# Reshaping a minibinder against a thioredoxin domain-containing protein

A tryptophan sits on a helix of our target, a thioredoxin domain-containing protein, in a site it shares with leucines, a valine and several acidic side chains. Facing it is a helical minibinder of 94 residues. Every structure and binding effect described here is a prediction, and nothing has been measured.

The target sequence: MIIPTNLEGLASYVNDGEKTVFFFTAEWCGDCRFIQPFLPEIEGENPDYRFIQVDRDAYLDLAKEWDIYGIPSLVVLEKGQEIGRLVNRDRKTKSQINEFLASIREKGSVK

The starting binder: SPEEAVRIPVRLGRLLYREGRRKAKKKKKKGKGSEKEFEELFARLAAETDSREFFKLFLAIMSFVGANISDEKKAERLVDRAVRLFAKRYRKLQ

In silico complex, binder last:
Amino acid sequence: MIIPTNLEGLASYVNDGEKTVFFFTAEWCGDCRFIQPFLPEIEGENPDYRFIQVDRDAYLDLAKEWDIYGIPSLVVLEKGQEIGRLVNRDRKTKSQINEFLASIREKGSVK
Amino acid sequence: SPEEAVRIPVRLGRLLYREGRRKAKKKKKKGKGSEKEFEELFARLAAETDSREFFKLFLAIMSFVGANISDEKKAERLVDRAVRLFAKRYRKLQ
């Protein structure tokens, strides 16, 4: 999973031709630690998506601008457009994340 | 809505603008001669037909204005021009 080191680096992934999952997380977050061991499996089962880890505390202004009011949360962009989001305060399982990503595939990509 | 389709990109651009303002104040940078450069970048944005390059140019303009245009009212006006052009053309390039 890619971890940007600054806002400009993060921004470079928004419209570069890949379906990109922005995974918002924080070290203090127990629900984020719960899903952490499963992230490699999620990535391997969803190779058509690129995964970017966003530390909510390091990018607090970004999280606010993108309406990230709970973590862990996911926002998916393709061609600079949001094509889905799973944003809430609830713990998320591998199954729930995989179902979410599958639902985006069923809707198709932005043309 | 059409405006919702560009919400995330526009908000990212405005965030880059604000970060540029903060960096400029921290470095006490002077923004002389920058409006001519803006018009050159804006003309390139207006002429760009590739969606990826269009997006990159938009973000570059937002960051440029933040870091280089010292007059706050002028900076806001130039940023608003860039945002309007982006919102108008973005979906046509998709």

That tryptophan is W66. The binder's first helix lays I8, L12, L15 and L16 across W66 and its nonpolar neighbors, while helices 3 and 4 reach the target loops around N15 and K79. We compare each mutant with the parent, meaning the best design so far.

## A5N and Y90D

We begin with A5N in helix 1 and Y90D in helix 4, and predicted affinity is lower. In the parent, A5 grazes target Q81, and Y90 hydrogen-bonds to the backbone of target K79. A short aspartate may be unable to replace that bond, but the mutant has no reliable pose, and we cannot separate the changes. Both are dropped.

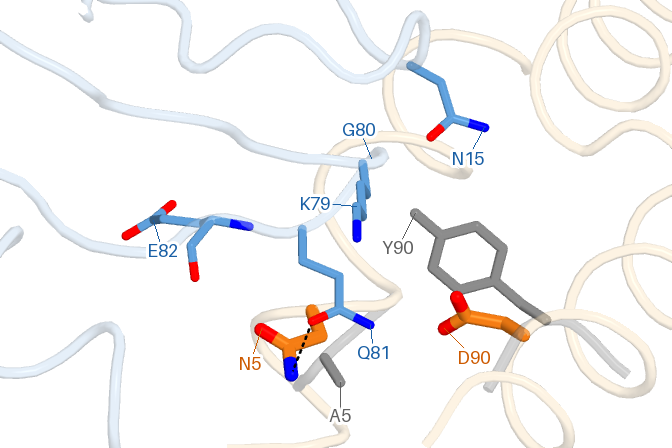
A5N and Y90D near target N15, K79 and Q81, with old side chains gray, new ones orange and target residues blue. Only one of the repeated predictions is pictured each time, with dashes for its possible hydrogen bonds; some don't hold up in repeat predictions, and the text doesn't count them.

## I8L and F55K

Pairing I8L in helix 1 with F55K in helix 3 is disfavored by the calculation. The parent's I8 rests against target W66 and L77, and its F55 against V14 and N15. Reshaping one nonpolar contact and putting a charge into the other could each do harm, though the model cannot place this mutant with confidence. The parent stays.

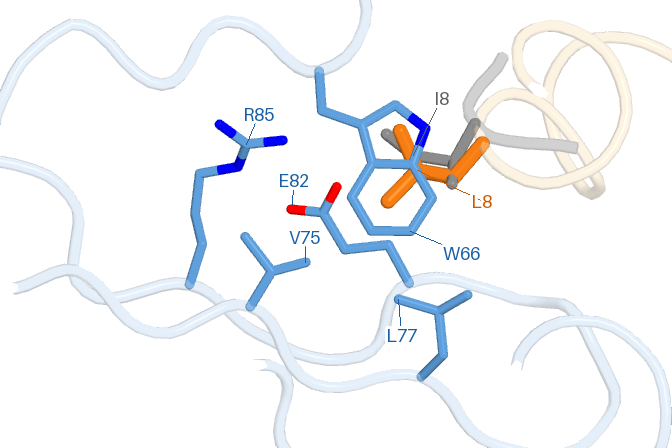
I8L beside target W66, V75 and L77.

## F55Y

With F55Y alone, predicted affinity is much higher. Tyrosine keeps the ring against target V14 and N15, extends the contact to A11 and S12, and hydrogen-bonds to the backbone of A11. The likely lesson is that this spot suits a ring with a polar tip.

Helix 1 adjusts too. Binder A5 and I8 engage target Q81, I8 leaves W66, and R11 moves its salt bridge from target D67 to E65. This mutant becomes the parent.

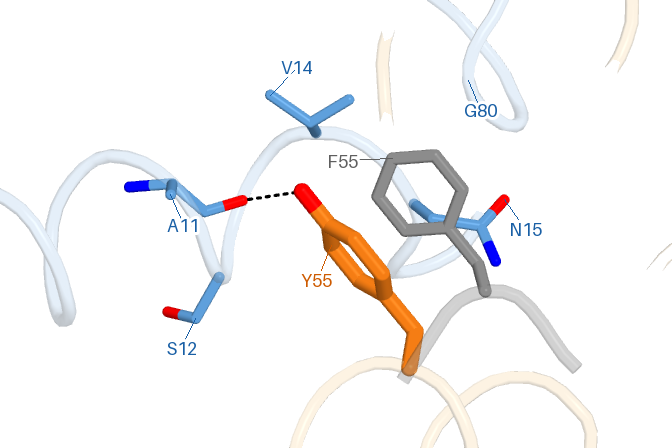
F55Y with target A11, S12, V14 and N15.

## R11I and S51F

The calculation disfavors R11I in helix 1 combined with S51F in helix 3. Isoleucine still touches target E65 but cannot form arginine's salt bridge. Phenylalanine lies against target N15, where serine makes a hydrogen bond. Each change trades a polar interaction for simple contact, so either could explain the loss, and we keep neither.

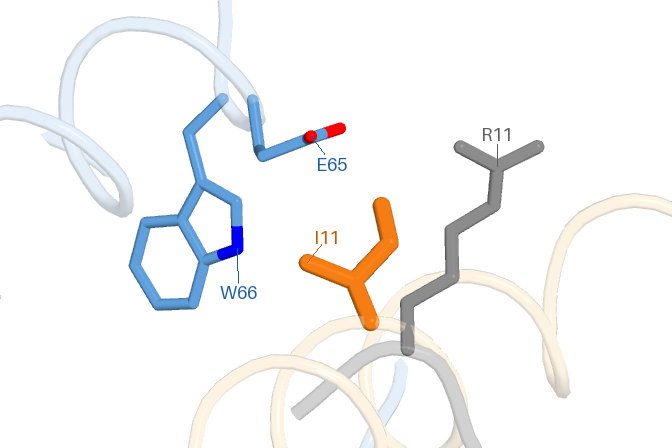
R11I next to target E65 and W66.

## L12K

Predicted affinity is far lower for L12K, in helix 1. The parent's leucine nestles among target A11, V14 and W66. No dependable pose emerges for the lysine, so we can only infer that this greasy patch offers a charged group little in return for the water it must shed. Leucine stays.

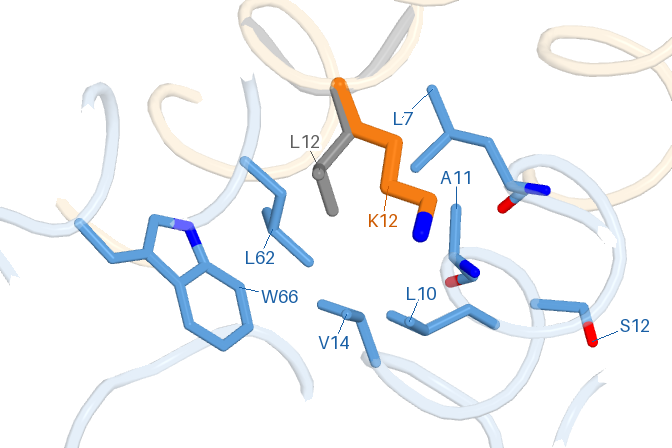
L12K, laid onto the earlier design's pose, among target A11, V14 and W66.

## L12W and R52N

L12W together with R52N, in helix 3, is strongly disfavored by the calculation. Tryptophan retains leucine's partners and also reaches target L7, L10, F22 and L62. Meanwhile, asparagine stays against target D16 but gives up arginine's salt bridge. Crowding at position 12 and the lost charge pair are both plausible causes, and the parent is unchanged.

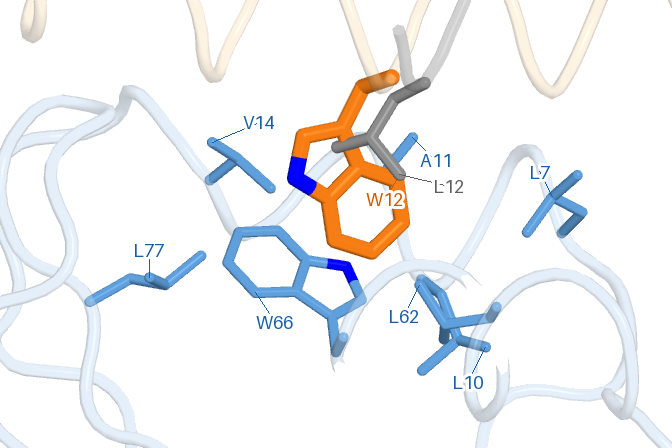
L12W surrounded by target L7, L10, A11, V14, L62 and W66.

## L12F

Now take L12F by itself: predicted affinity is much lower. The ring adds target L7, L10 and L62 to leucine's contacts, but binder Y55 loses its packing against A11 and S12, and the A5 backbone loses its bond to Q81. Perhaps the bulkier residue props the surfaces apart. With lysine and tryptophan also in disfavored mutants, the position seems to suit a nonpolar side chain of moderate size, and we retain leucine.

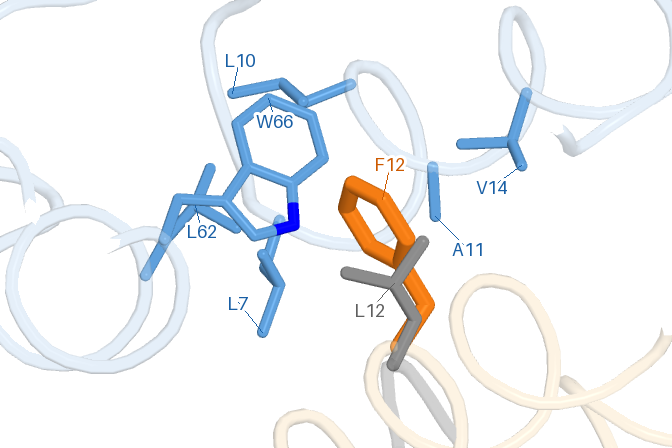
L12F facing target L7, L10, A11, V14, L62 and W66.

## A5N and L59K

The calculation strongly disfavors A5N with L59K, in helix 3. Binder N5 has no lasting contact, whereas A5 bonds through its backbone to target Q81. K59 replaces leucine's nonpolar contact with target A11 by a hydrogen bond to that residue's backbone, and Y55 loses its own bond there. Lysine may be competing with the tyrosine, although this pair cannot establish that. Neither change is kept.

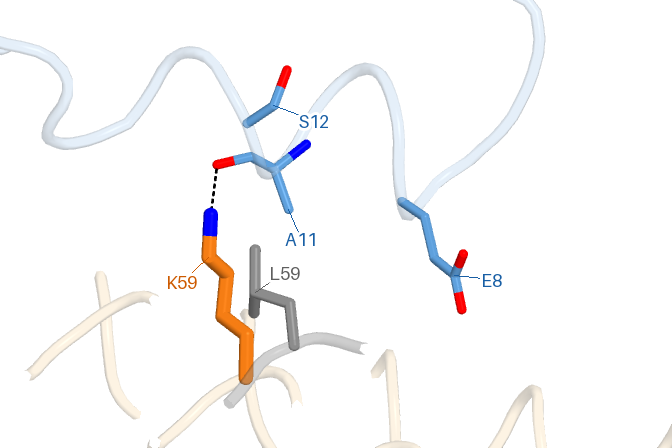
L59K near target E8, A11 and S12.

## A60N

For A60N, in helix 3, predicted affinity is far lower. Alanine only brushes target E8, and asparagine finds no stable partner, so the local contacts do not explain the size of the drop. Farther away, binder A5 and I8 let go of target Q81 while I8 returns to W66, which may reflect a shift of the whole binder. We stay with the parent.

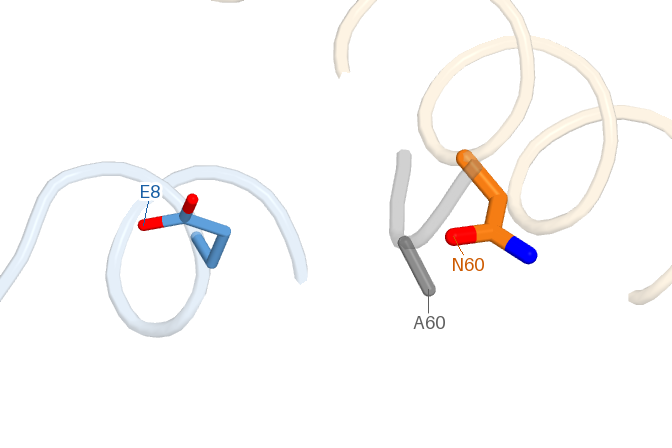
A60N and target E8.

## A5S and L15K

A5S and L15K, both in helix 1, are heavily disfavored as a pair. In the parent, the A5 backbone bonds to target Q81, and L15 lies across D61, L62 and E65. Those acids might seem to invite a lysine, but leucine probably fits against L62 and the carbon portions of their side chains. Without a trustworthy pose or either change alone, that remains a guess. Both are discarded.

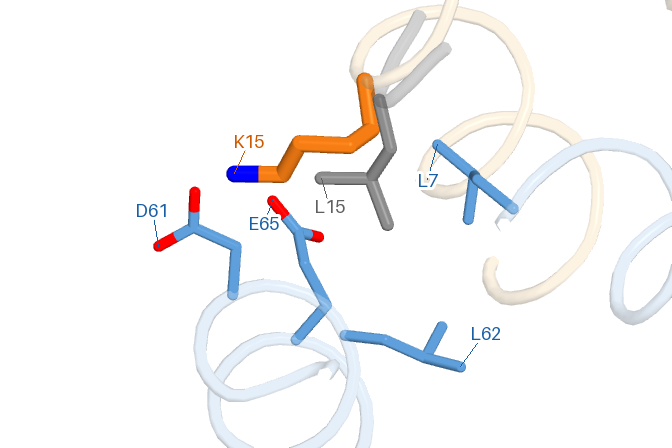
L15K with target L7, D61, L62 and E65.

## A5N and A60S

Combine A5N with A60S, and predicted affinity is higher. The contacts offer little explanation. Binder N5 just skims target Q81, without the parent's backbone bond, and S60 is as marginal to target E8 as alanine is. Binder Q94 even loses a hydrogen bond to target N15. We cannot credit either change alone, and both join F55Y in the new parent.

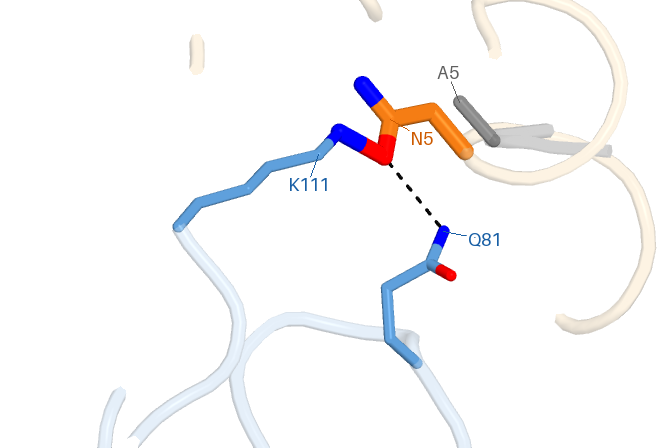
A5N near target Q81 and K111.

## V83L and A87L

In helix 4, V83L with A87L gives much lower predicted affinity. Neither position holds a contact with the target, before or after. Even so, binder L12 parts from target W66, I8 parts from Q81, and Y55 loses its bond to A11. The larger side chains may disturb how the binder's own helices fit together, and we leave them out.

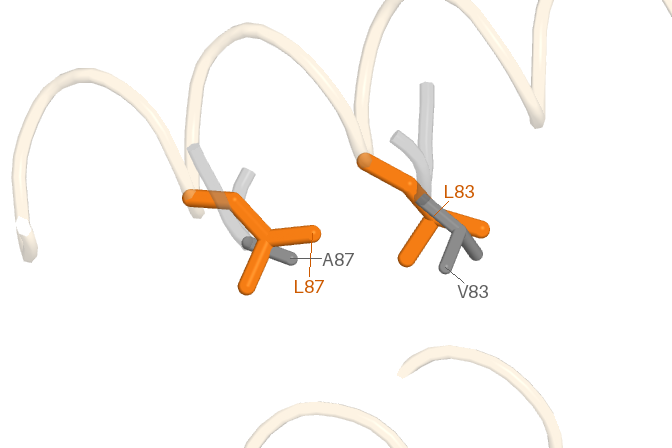
V83L and A87L, with no target residue close enough to be drawn.

## I8T

I8T is disfavored by the calculation. The parent's isoleucine presses against target L77 and Q81, while threonine makes only glancing contact with V14, W66, L77 and G80. Threonine is similarly branched but smaller and more polar, so it probably fills this space less well. Isoleucine remains.

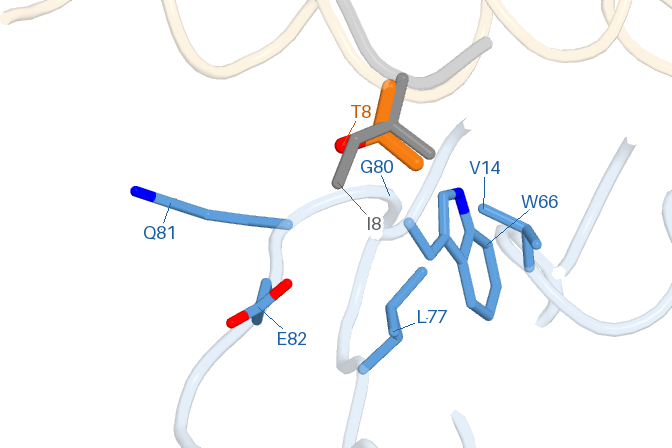
I8T among target V14, W66, L77, G80 and Q81.

## R52H

Predicted affinity comes out far lower with R52H. Arginine lies against target D16, and histidine keeps that contact while adding packing and a backbone hydrogen bond at target N15. Elsewhere, though, binder I8, E19 and Y55 lose packing against target Q81, L7 and A11, respectively. A long, positive side chain may suit this acidic loop residue better than a short, mostly neutral one, which would also fit the mutant containing R52N. We keep arginine.

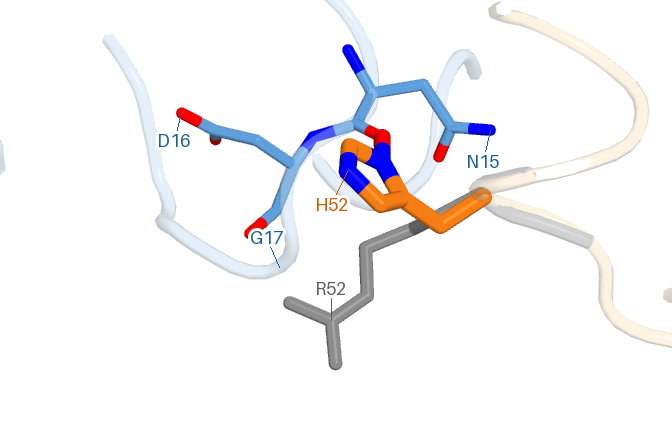
R52H beside target N15, D16 and G17, with the old binder laid onto the new pose.

## N5A and P9S

N5A with P9S, both in helix 1, is favored by the calculation. The restored alanine settles against target G80. Where proline only grazes G80, serine hydrogen-bonds to target N15. The start of the binder also engages, with the S1 backbone bonding to target Q81, and E4 touching Q81 and bonding to the backbone of E82.

Removing a proline restores a backbone NH and may let the helix sit more comfortably, but the two changes are not tested apart. This mutant becomes the parent.

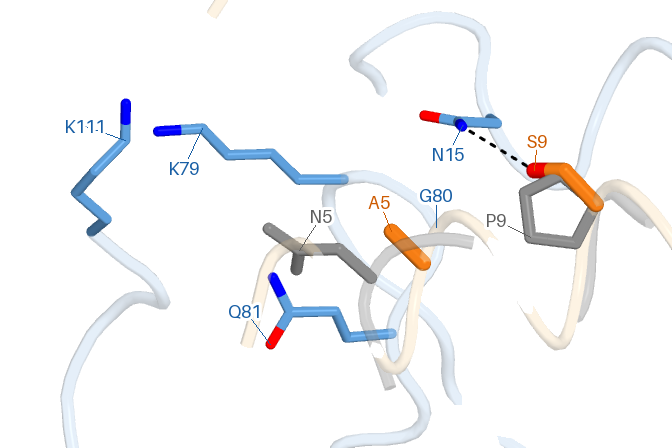
N5A and P9S with target N15, K79, G80 and Q81.

## L16V and E19D

L16V and E19D, in helix 1, leave predicted affinity essentially unchanged. Valine still meets target L7 and E8, aspartate still meets L7, and binder S63 gains a hydrogen bond to E8. The shorter side chains preserve the chemistry and apparently reach far enough. With no clear gain, the parent stands.

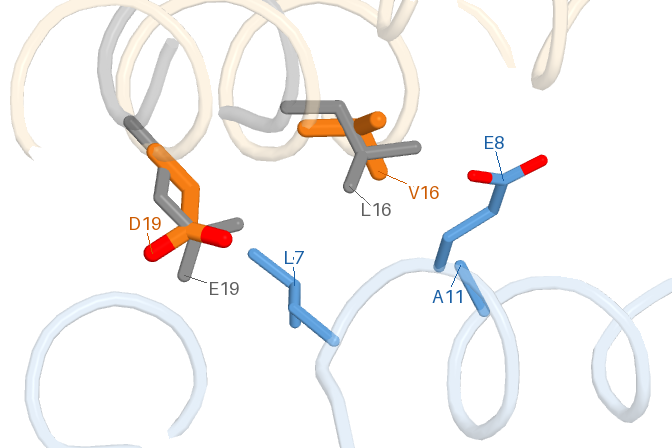
L16V and E19D near target L7, E8 and A11.

## P9S, F55Y and A60S together

The best design overall carries P9S, F55Y and A60S, with position 5 back to alanine. Its modelled interface is confident, and its predicted affinity is much higher than that of the starting binder.

The final sequence: SPEEAVRISVRLGRLLYREGRRKAKKKKKKGKGSEKEFEELFARLAAETDSREFYKLFLSIMSFVGANISDEKKAERLVDRAVRLFAKRYRKLQ

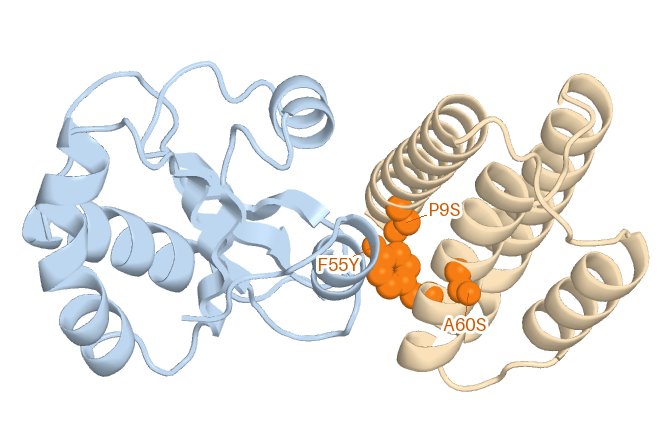
The whole final complex, with the target pale blue, the binder pale orange and the side chains that differ from the start as orange spheres.

So what does this target want from a binder? The predictions favor an aliphatic face on helix 1, with isoleucine at 8 near target Q81, leucine at 12 against A11 and V14, and leucine at 15 against L62. On helix 3 they favor tyrosine at 55, the one improvement traced to a single change, whose hydroxyl can reach the backbone of target A11. Leucine at 59 covers the same stretch, although the evidence for positions 15 and 59 comes from paired changes.

Around that core, the favored design places arginines at 11, 22 and 52 near target E65, D61 and D16, and hydroxyl groups at 9 and 90 toward target N15. Positions 5 and 60 are small, while 16 and 19 tolerate slightly shorter side chains of the same kind.

The calculations argue against lysine or an aromatic ring at 12, threonine at 8, histidine at 52, asparagine at 60, and added bulk at 83 and 87 together. Above all, they favor a close fit across both helices over extra contacts at any one position.